# Fitting a nanobody to a peptidylprolyl isomerase

The site on this peptidylprolyl isomerase posed a mixed chemical problem. Aromatic and aliphatic side chains lay beside glycine-rich loops, with charged residues scattered around them. A binder had to cover nonpolar surface while finding partners for the polar groups it buried.

Target sequence: MQTTGSGIQYQVTKQGDGGAKPPKGTKVKAHYTGWLKGFNDGPAFDSSRTKGRFFEFQAGVGQVIPGWDEMICDMTKGEARNIILPPNMAYGSRGAGGVIPPNATLYFEMELVDF

Starting nanobody (VHH): QVQLVESGGGLVQPGGSLRLSCAASGSISSMYGMGWYRQAPGKQRELVAHIWFNGYTNYADSVKGRFTISRDNAKNTVYLQMNSLKPEDTAVYYCNERRPRRDSDLLPILNEDSSWGQGTQVTVSS

This is the structural model for those sequences.
């Protein structure tokens, strides 16, 4: 795994097209699955794949948690990654609504499907 | 709810500078994220800059290198330092708070806009 200056660990699991990365503000289509304990360790806390539709958002403009914005803007079309977000790049000490505890490290598989 | 009040707008020549301030009625150190948006006549509101609870920032490509967002937790104020202003920066600038979206059926990684200021006009013209 590689580690970014922000403390995100990631590994490319599927190569993208090697072309353009999404410019900030670009609407992207993504898939993801998220876990609290580790990749495929225990139940996912959320997944776009089980919902049967893409997760769509504008990249790099704060519509998603900070670690997601950093990762998605560095990916090319078709690329997939396993990413480990420290709390400081996710929900911090606040957590999220009783499902993401305070100071949680999050594990995601994510895929940039289209943009 | 946090109340946000913008100030510091005005008329400035191209190449000039302005510093916008956004005063919050509550502690900004506990806020997940705060940002500046702008809306020019006939256009949709767009993000200019955002600062997260961890101090990390995001900028629209059109302002990167010219604008700097910052905060002063002791003064409960978020700033937008705008340098090298261009006529296309003319807009009403809004301060806002963003926070993780809450939904009992989802754990969305999406954020939502929860509070907005009234806006301050910035005009860049000779």
């Amino acid at each position: 795994m590689q580690t970014t200056g922000s403390g995100i660990q990631y590994q490319v699991t599927k190569q993208g097209d090697g072309g353009a990365k999404p410019p900030k503000g670009t609407k992207v289509k993504a898939h993801y699955t998220g876990w609290l304990k580790g990749f495929n360790d225990g139940p996912a806390f959320d997944s776009s794949r089980t919902k049967g539709r893409f997760f769509e958002f504008q990249a790099g403009v704060g519509q998603v948690i900070p670690g997601w914005d950093e990762m998605i803007c560095d990916m090319t079309k078709g690329e997939a990654r396993n990413i480990i977000l420290p709390p400081n790049m996710a929900y911090g000490s606040r957590g999220a609504g009783g499902v993401i505890p305070p100071n949680a490290t999050l594990y995601f598989e994510m895929e940039l499907v289209d943009f | 709810q946090v109340q946000l009040v913008e100030s510091g707008g005005g008329l400035v020549q191209p190449g000039g500078s302005l510093r916008l301030s956004c005063a919050a009625s509550g502690s900004i150190s506990s806020m997940y994220g705060m940002g500046w948006y702008r809306q020019a006549p006939g256009k949709q509101r767009e993000l200019v800059a955002h600062i997260w609870f961890n101090g990390y920032t995001n900028y629209a490509d059109s302002v990167k290198g010219r604008f700097t967002i910052s905060r002063d937790n002791a003064k409960n104020t978020v700033y937008l330092q705008m340098n090298s202003l261009k006529p296309e920066d003319t807009a009403v600038y809004y301060c806002n708070e963003r926070r993780p979206r809450r939904d009992s059926d989802l754990l969305p990684i999406l954020n939502e806009d929860s509070s907005w200021g009234q806006g301050t006009q910035v005009t860049v013209s000779s």

All structures and outcomes here came from computational prediction, not from an assay. Numbering runs sequentially along each chain rather than following an antibody scheme. Every mutation was in the binder, and each trial was compared with the running best, initially the starting design.

## 1. R98Y and R102K

This pair of CDR3 mutations was predicted to be strongly deleterious. Binder R98 had hydrogen-bonded to the backbone of target V61 and rested against target G62, while binder R102 only grazed target G97. The variant could not be placed on the target with confidence. Losing the R98 hydrogen bond was a plausible cause, but the two mutations were not separated, and neither was kept.

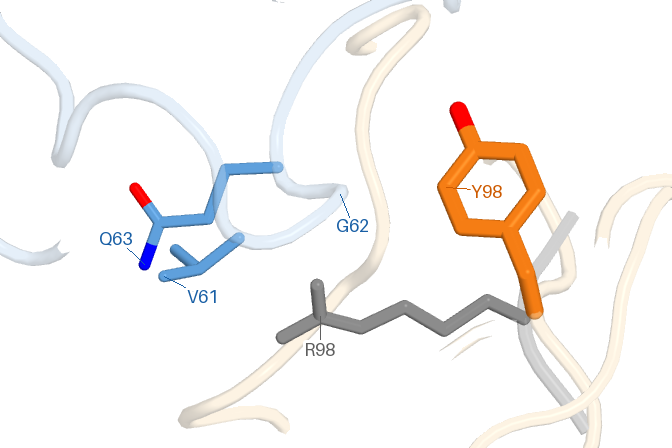
R98Y, laid onto the earlier design's pose near target V61, G62 and Q63, with the old side chain gray, the new one orange and target residues blue. In every panel, a dashed line is a polar contact in that particular model; the text goes by what most predictions agree on, which may be fewer bonds.

## 2. F53L

With F53L in CDR2, the modelled interface deteriorated sharply. The phenylalanine had lain against target N88 and G92, and the leucine variant gave no reliable binding geometry. A flat ring may have suited this loop, where glycine leaves the backbone exposed, better than a smaller, branched side chain. F53 stayed.

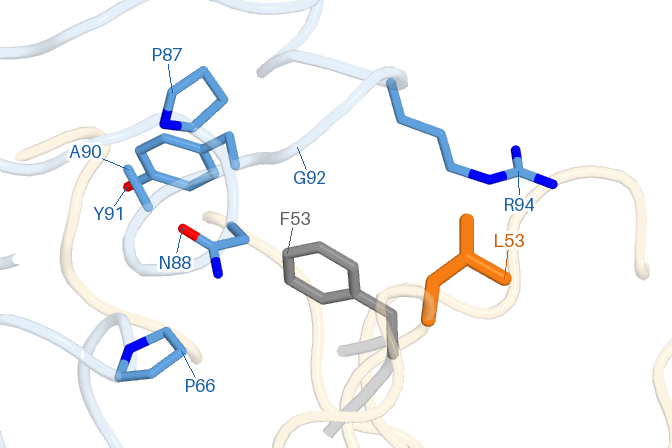
F53L beside the target loop carrying N88, A90, Y91 and G92.

## 3. Y32W

Y32W, in CDR1, scored far below the running best. Binder Y32 had hydrogen-bonded to the backbone of target A90 and packed against target R94. Tryptophan is also aromatic, but it is bulkier and carries its hydrogen-bond donor elsewhere, so it may have been unable to do both jobs. The variant's position on the target was uncertain, and it was dropped.

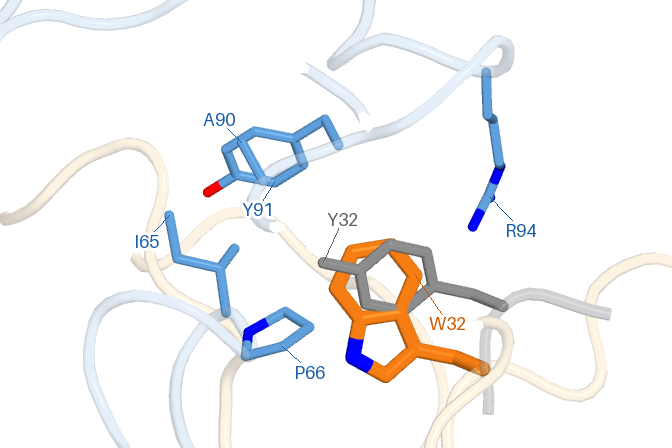
Y32W with target A90, Y91 and R94.

## 4. N58D

The CDR2 mutation N58D made the modelled interaction much weaker, leaving no dependable pose. Binder N58 had made only glancing contact with target K24, G60 and D69, too little to explain so large a loss. Aspartate might have been repelled by target D69, although it could also have been attracted to target K24. Asparagine was retained.

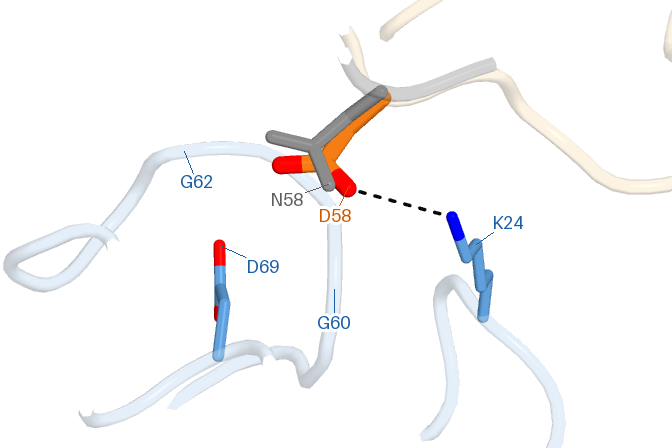
N58D among target K24, G60, G62 and D69.

## 5. P100Q and L110V

Together, P100Q and L110V in CDR3 scored far below the running best. Binder P100 had packed against target Y91, and binder L110 against target F55. The model found no convincing arrangement for the variant. Glutamine removed proline's backbone constraint and valine shortened a hydrophobic side chain, so either could have been responsible. Both were discarded.

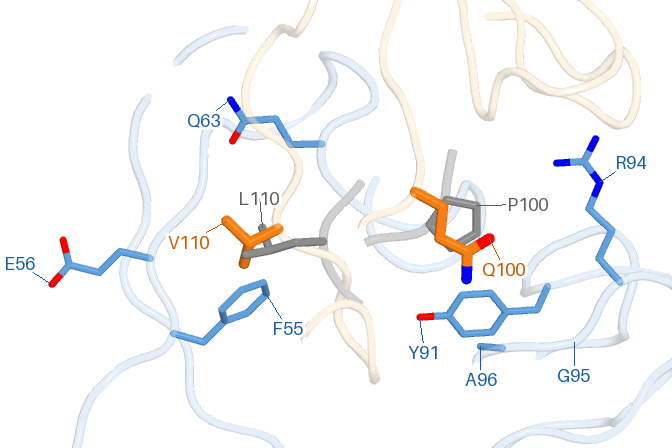
L110V and P100Q, shown with target F55, Q63, Y91 and R94.

## 6. Y32K

The modelled interface deteriorated severely with Y32K in CDR1. No trustworthy pose remained to replace the tyrosine's contacts with target A90 and R94. Lysine lacked the ring and would have brought a positive charge near that arginine. Since neutral tryptophan had also fared badly, the likelier common explanation was the loss of tyrosine's particular shape and hydroxyl. Binder Y32 was kept.

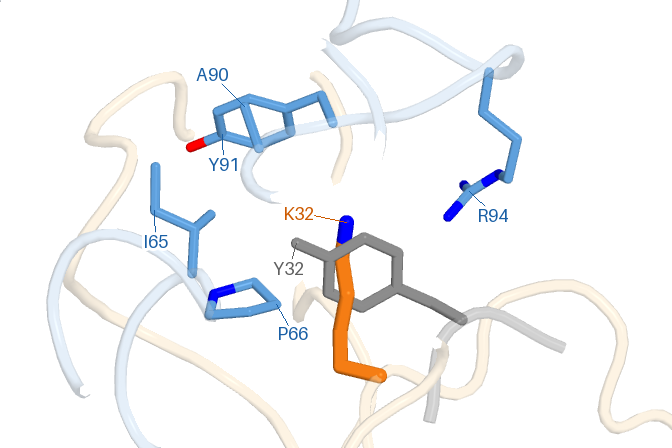
Y32K near target A90, Y91 and R94.

## 7. R98K

R98K in CDR3 was predicted to be highly deleterious, despite preserving the charge. Arginine's flat guanidinium group offers reach and hydrogen-bond geometry that lysine cannot copy, which may have mattered at target V61 and G62. The variant had no well-defined placement and was set aside. Every variant so far had lost its pose, however, so a fragile starting complex may have exaggerated these penalties.

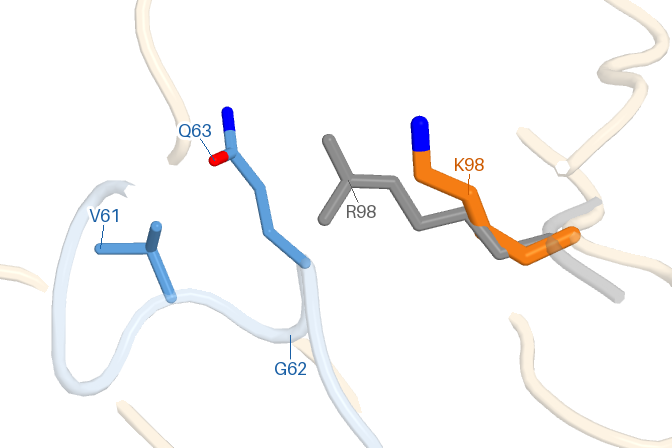
R98K, laid onto the earlier design's pose beside target V61, G62 and Q63.

## 8. Y56R

Y56R in CDR2 improved the modelled interface. The tyrosine had packed against target S6 and M89. Arginine gave up the S6 contact, kept M89 and formed a salt bridge with target E70. Its long aliphatic stem and charged tip appeared to suit a spot with a methionine and a glutamate close together.

Nearby, binder F53 gained contact with target A90, and binder N58 formed hydrogen bonds to target K24 and the backbone of target G60. This variant became the running best.

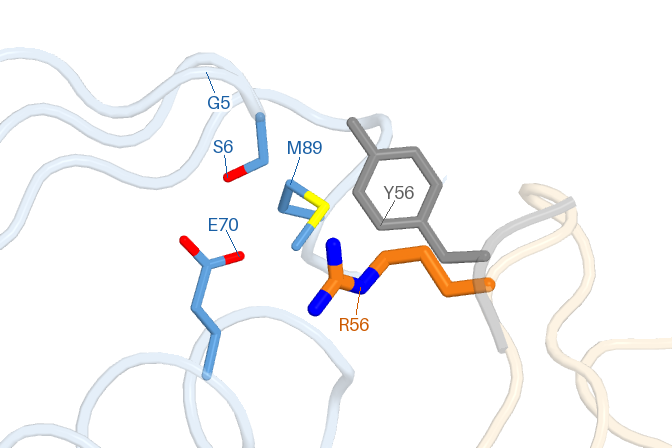
Y56R with target S6, M89 and E70.

## 9. N111L

The modelled interaction got stronger with N111L in CDR3. Although binder N111 had made hydrogen bonds in the starting complex, it had no consistent target contact in the running best. Leucine made a backbone-to-backbone hydrogen bond with target Q63 and packed against target Q63 and V64. Its nonpolar side chain may have helped seat the loop so that the backbones could pair.

Binder I109 also gained contact with target V64, while binder L106 lost target F55. Binder N58 switched its hydrogen bond from target K24 to target D69. N111L was carried forward.

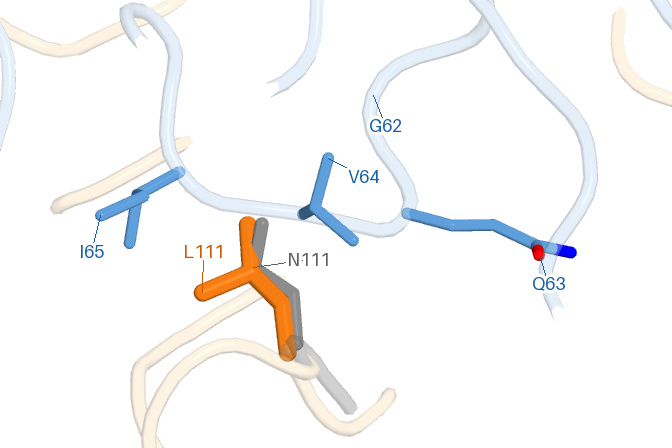
N111L alongside target G62, Q63, V64 and I65.

## 10. P108L and L110Y

P108L and L110Y, both in CDR3, together scored above the running best. At binder position 108, the backbone hydrogen bond to target Y91 persisted, while packing moved from target F45 and D46 to the aliphatic target residues V99 and I100. At binder position 110, tyrosine kept leucine's contacts with target F55 and Q63 and added target F57.

Elsewhere, binder Y32 moved its backbone-directed hydrogen bond from target A90 to G95, binder F53 reached target P66, and binder N58 returned from target D69 to K24. Better hydrophobic coverage was a reasonable explanation, though neither mutation could be credited alone. Both entered the running best.

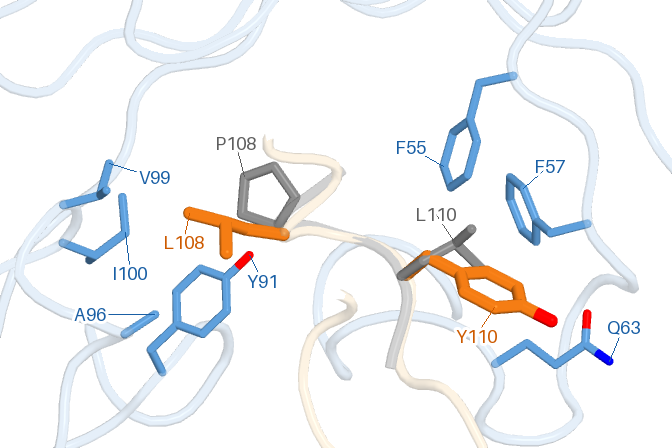
P108L and L110Y with target F55, F57, Q63, Y91, V99 and I100.

## 11. L108W

L108W in CDR3 weakened the modelled interaction. Tryptophan preserved the backbone hydrogen bond to target Y91 and the contact with target V99. It lost target I100 and instead touched target F45, D46 and A96. A wider spread of contacts evidently did not mean a better fit: like the earlier proline, it lay against a charged aspartate and missed the isoleucine. Leucine stayed.

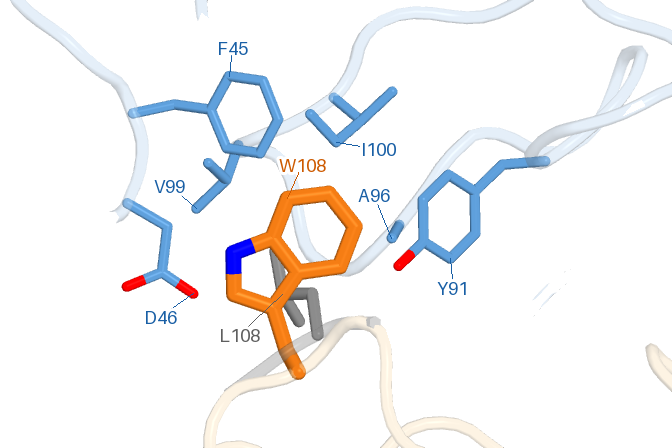
L108W among target F45, D46, Y91, A96, V99 and I100.

## 12. N54F

N54F in CDR2 scored far below the running best. Asparagine had hydrogen-bonded to the backbone of target N88, which a phenylalanine side chain cannot do. The new ring packed against target N88, Y91 and G92, but the neighbouring binder F53 lost target P66, N88 and A90.

New contacts from binder M31 and F53 to target R94 did not compensate. The ring appeared both to remove a polar anchor and to displace its neighbour, and it was not adopted.

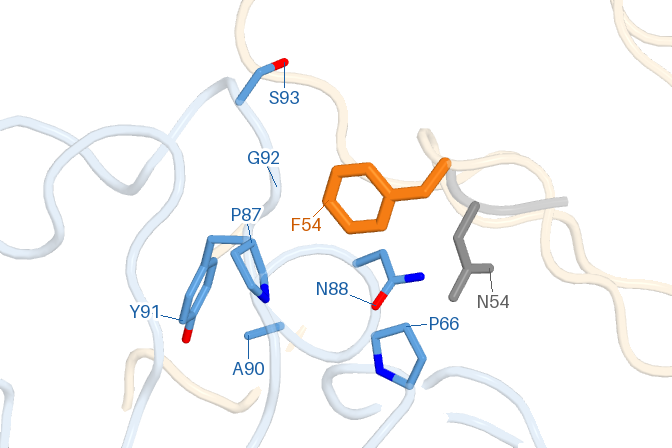
N54F beside target N88, A90, Y91 and G92.

## 13. Y110A

The modelled interface deteriorated when Y110A shortened this CDR3 side chain. Alanine still touched target F55 but no longer reached target F57 or Q63. Binder D105 also lost its backbone hydrogen bond to target K51. The result supported a large side chain at binder position 110, without showing how much L110Y had contributed in trial 10. Tyrosine was retained.

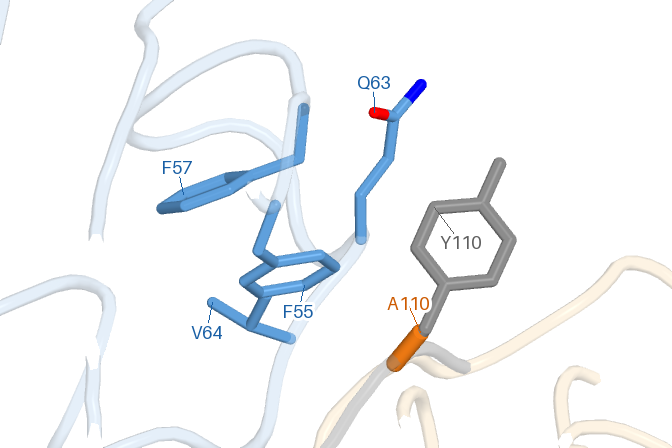
Y110A facing target F55, F57 and Q63.

## 14. S30K

S30K in CDR1 was predicted to be essentially neutral. Both residues hydrogen-bonded to target R94 through their backbone, an interaction that needs no particular side chain. Lysine added packing against that arginine, but any gain may have been offset by their like charges. The running best kept serine.

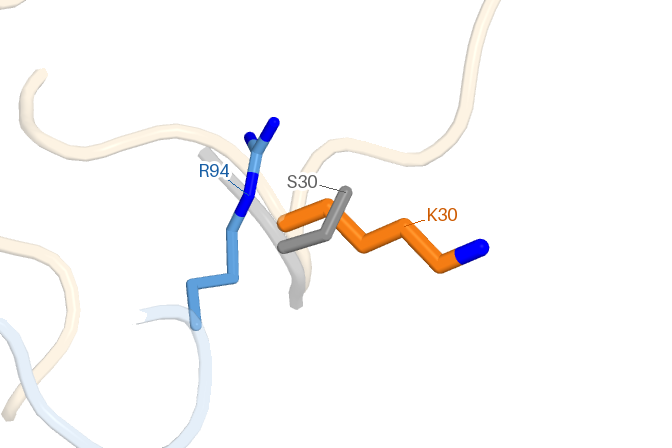
S30K next to target R94.

## 15. W52F

In CDR2, W52F was predicted to be beneficial. Tryptophan had packed against target G62, P66 and D69 and hydrogen-bonded to the backbone of target V64. Phenylalanine gave up the hydrogen bond, kept the packing and added target I65. The smaller ring may have fitted closely enough to outweigh the lost bond.

Binder N58 gained contact with target V61 and lost its hydrogen bond to target K24, while binder F53 lost contact with target Y91. W52F joined the running best.

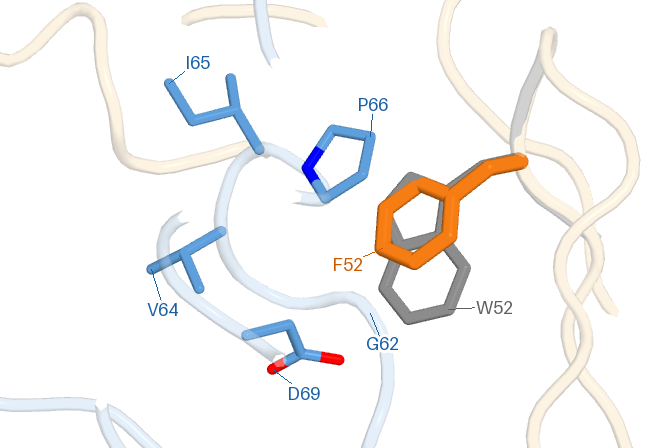
W52F against target G62, V64, I65, P66 and D69.

## 16. Y59R

Y59R in CDR2 left the modelled interface about level with the running best. Binder Y59 had made a backbone hydrogen bond to target K24, whereas arginine made no lasting target contact. Binder L108 lost target I100, but binder K64 also no longer sat near the like-charged target K24. These changes may have balanced, or each may have mattered little. The mutation was not kept.

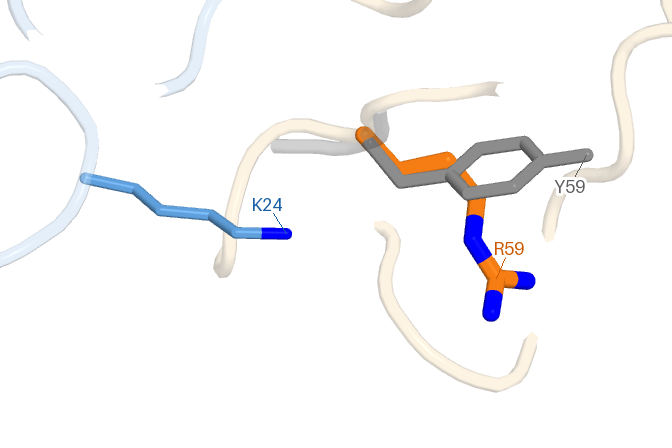
Y59R near target K24.

## The resulting design

The best design overall came from trial 15 and carried W52F, Y56R, P108L, L110Y and N111L. It scored far above the starting nanobody, and its interface was predicted with confidence.

Final sequence: QVQLVESGGGLVQPGGSLRLSCAASGSISSMYGMGWYRQAPGKQRELVAHIFFNGRTNYADSVKGRFTISRDNAKNTVYLQMNSLKPEDTAVYYCNERRPRRDSDLLLIYLEDSSWGQGTQVTVSS

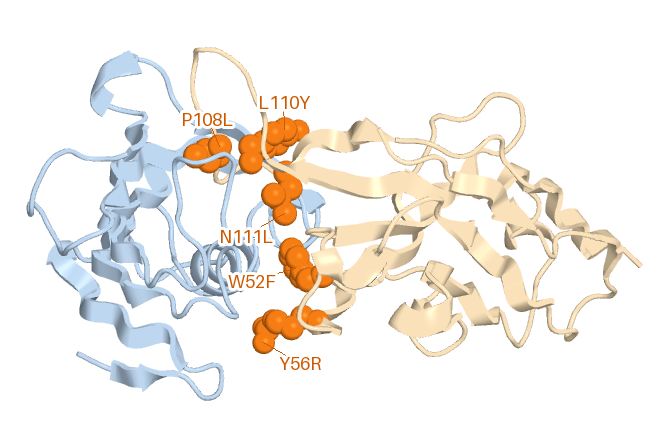
The whole final complex, with the target pale blue, the binder pale orange and side chains that differ from the start as orange spheres.

## What the predictions favored at this site

The predictions favored a hydrophobic CDR3 segment held by backbone hydrogen bonds to target Q63, I65 and Y91. Binder I109, which was never varied, packed against the target's own Y32, F55, W68 and F108. Around it, the preferred binder residues were a medium aliphatic side chain at 108 for target V99 and I100, a large aromatic at 110 for target F55 and F57, and leucine at 111 for target V64 and I65.

In CDR2, the model preferred phenylalanine at binder positions 52 and 53, on either side of target P66. It also favored a small hydrogen-bonding side chain at 54 for the backbone of target N88, and arginine at 56 to pair with target E70. Binder Y32 and R98, which both bonded to target backbone, were best left alone, although they were tested only in the starting design.

The predictions argued against tryptophan at binder positions 32, 52 and 108, a bulky ring at 54 and truncation at 110. Leucine at 53 and aspartate at 58 were also disfavored in the starting design. Extra positive charge brought no predicted gain at binder positions 30 and 59, beside target R94 and K24, and helped only at 56, where it found an acidic partner.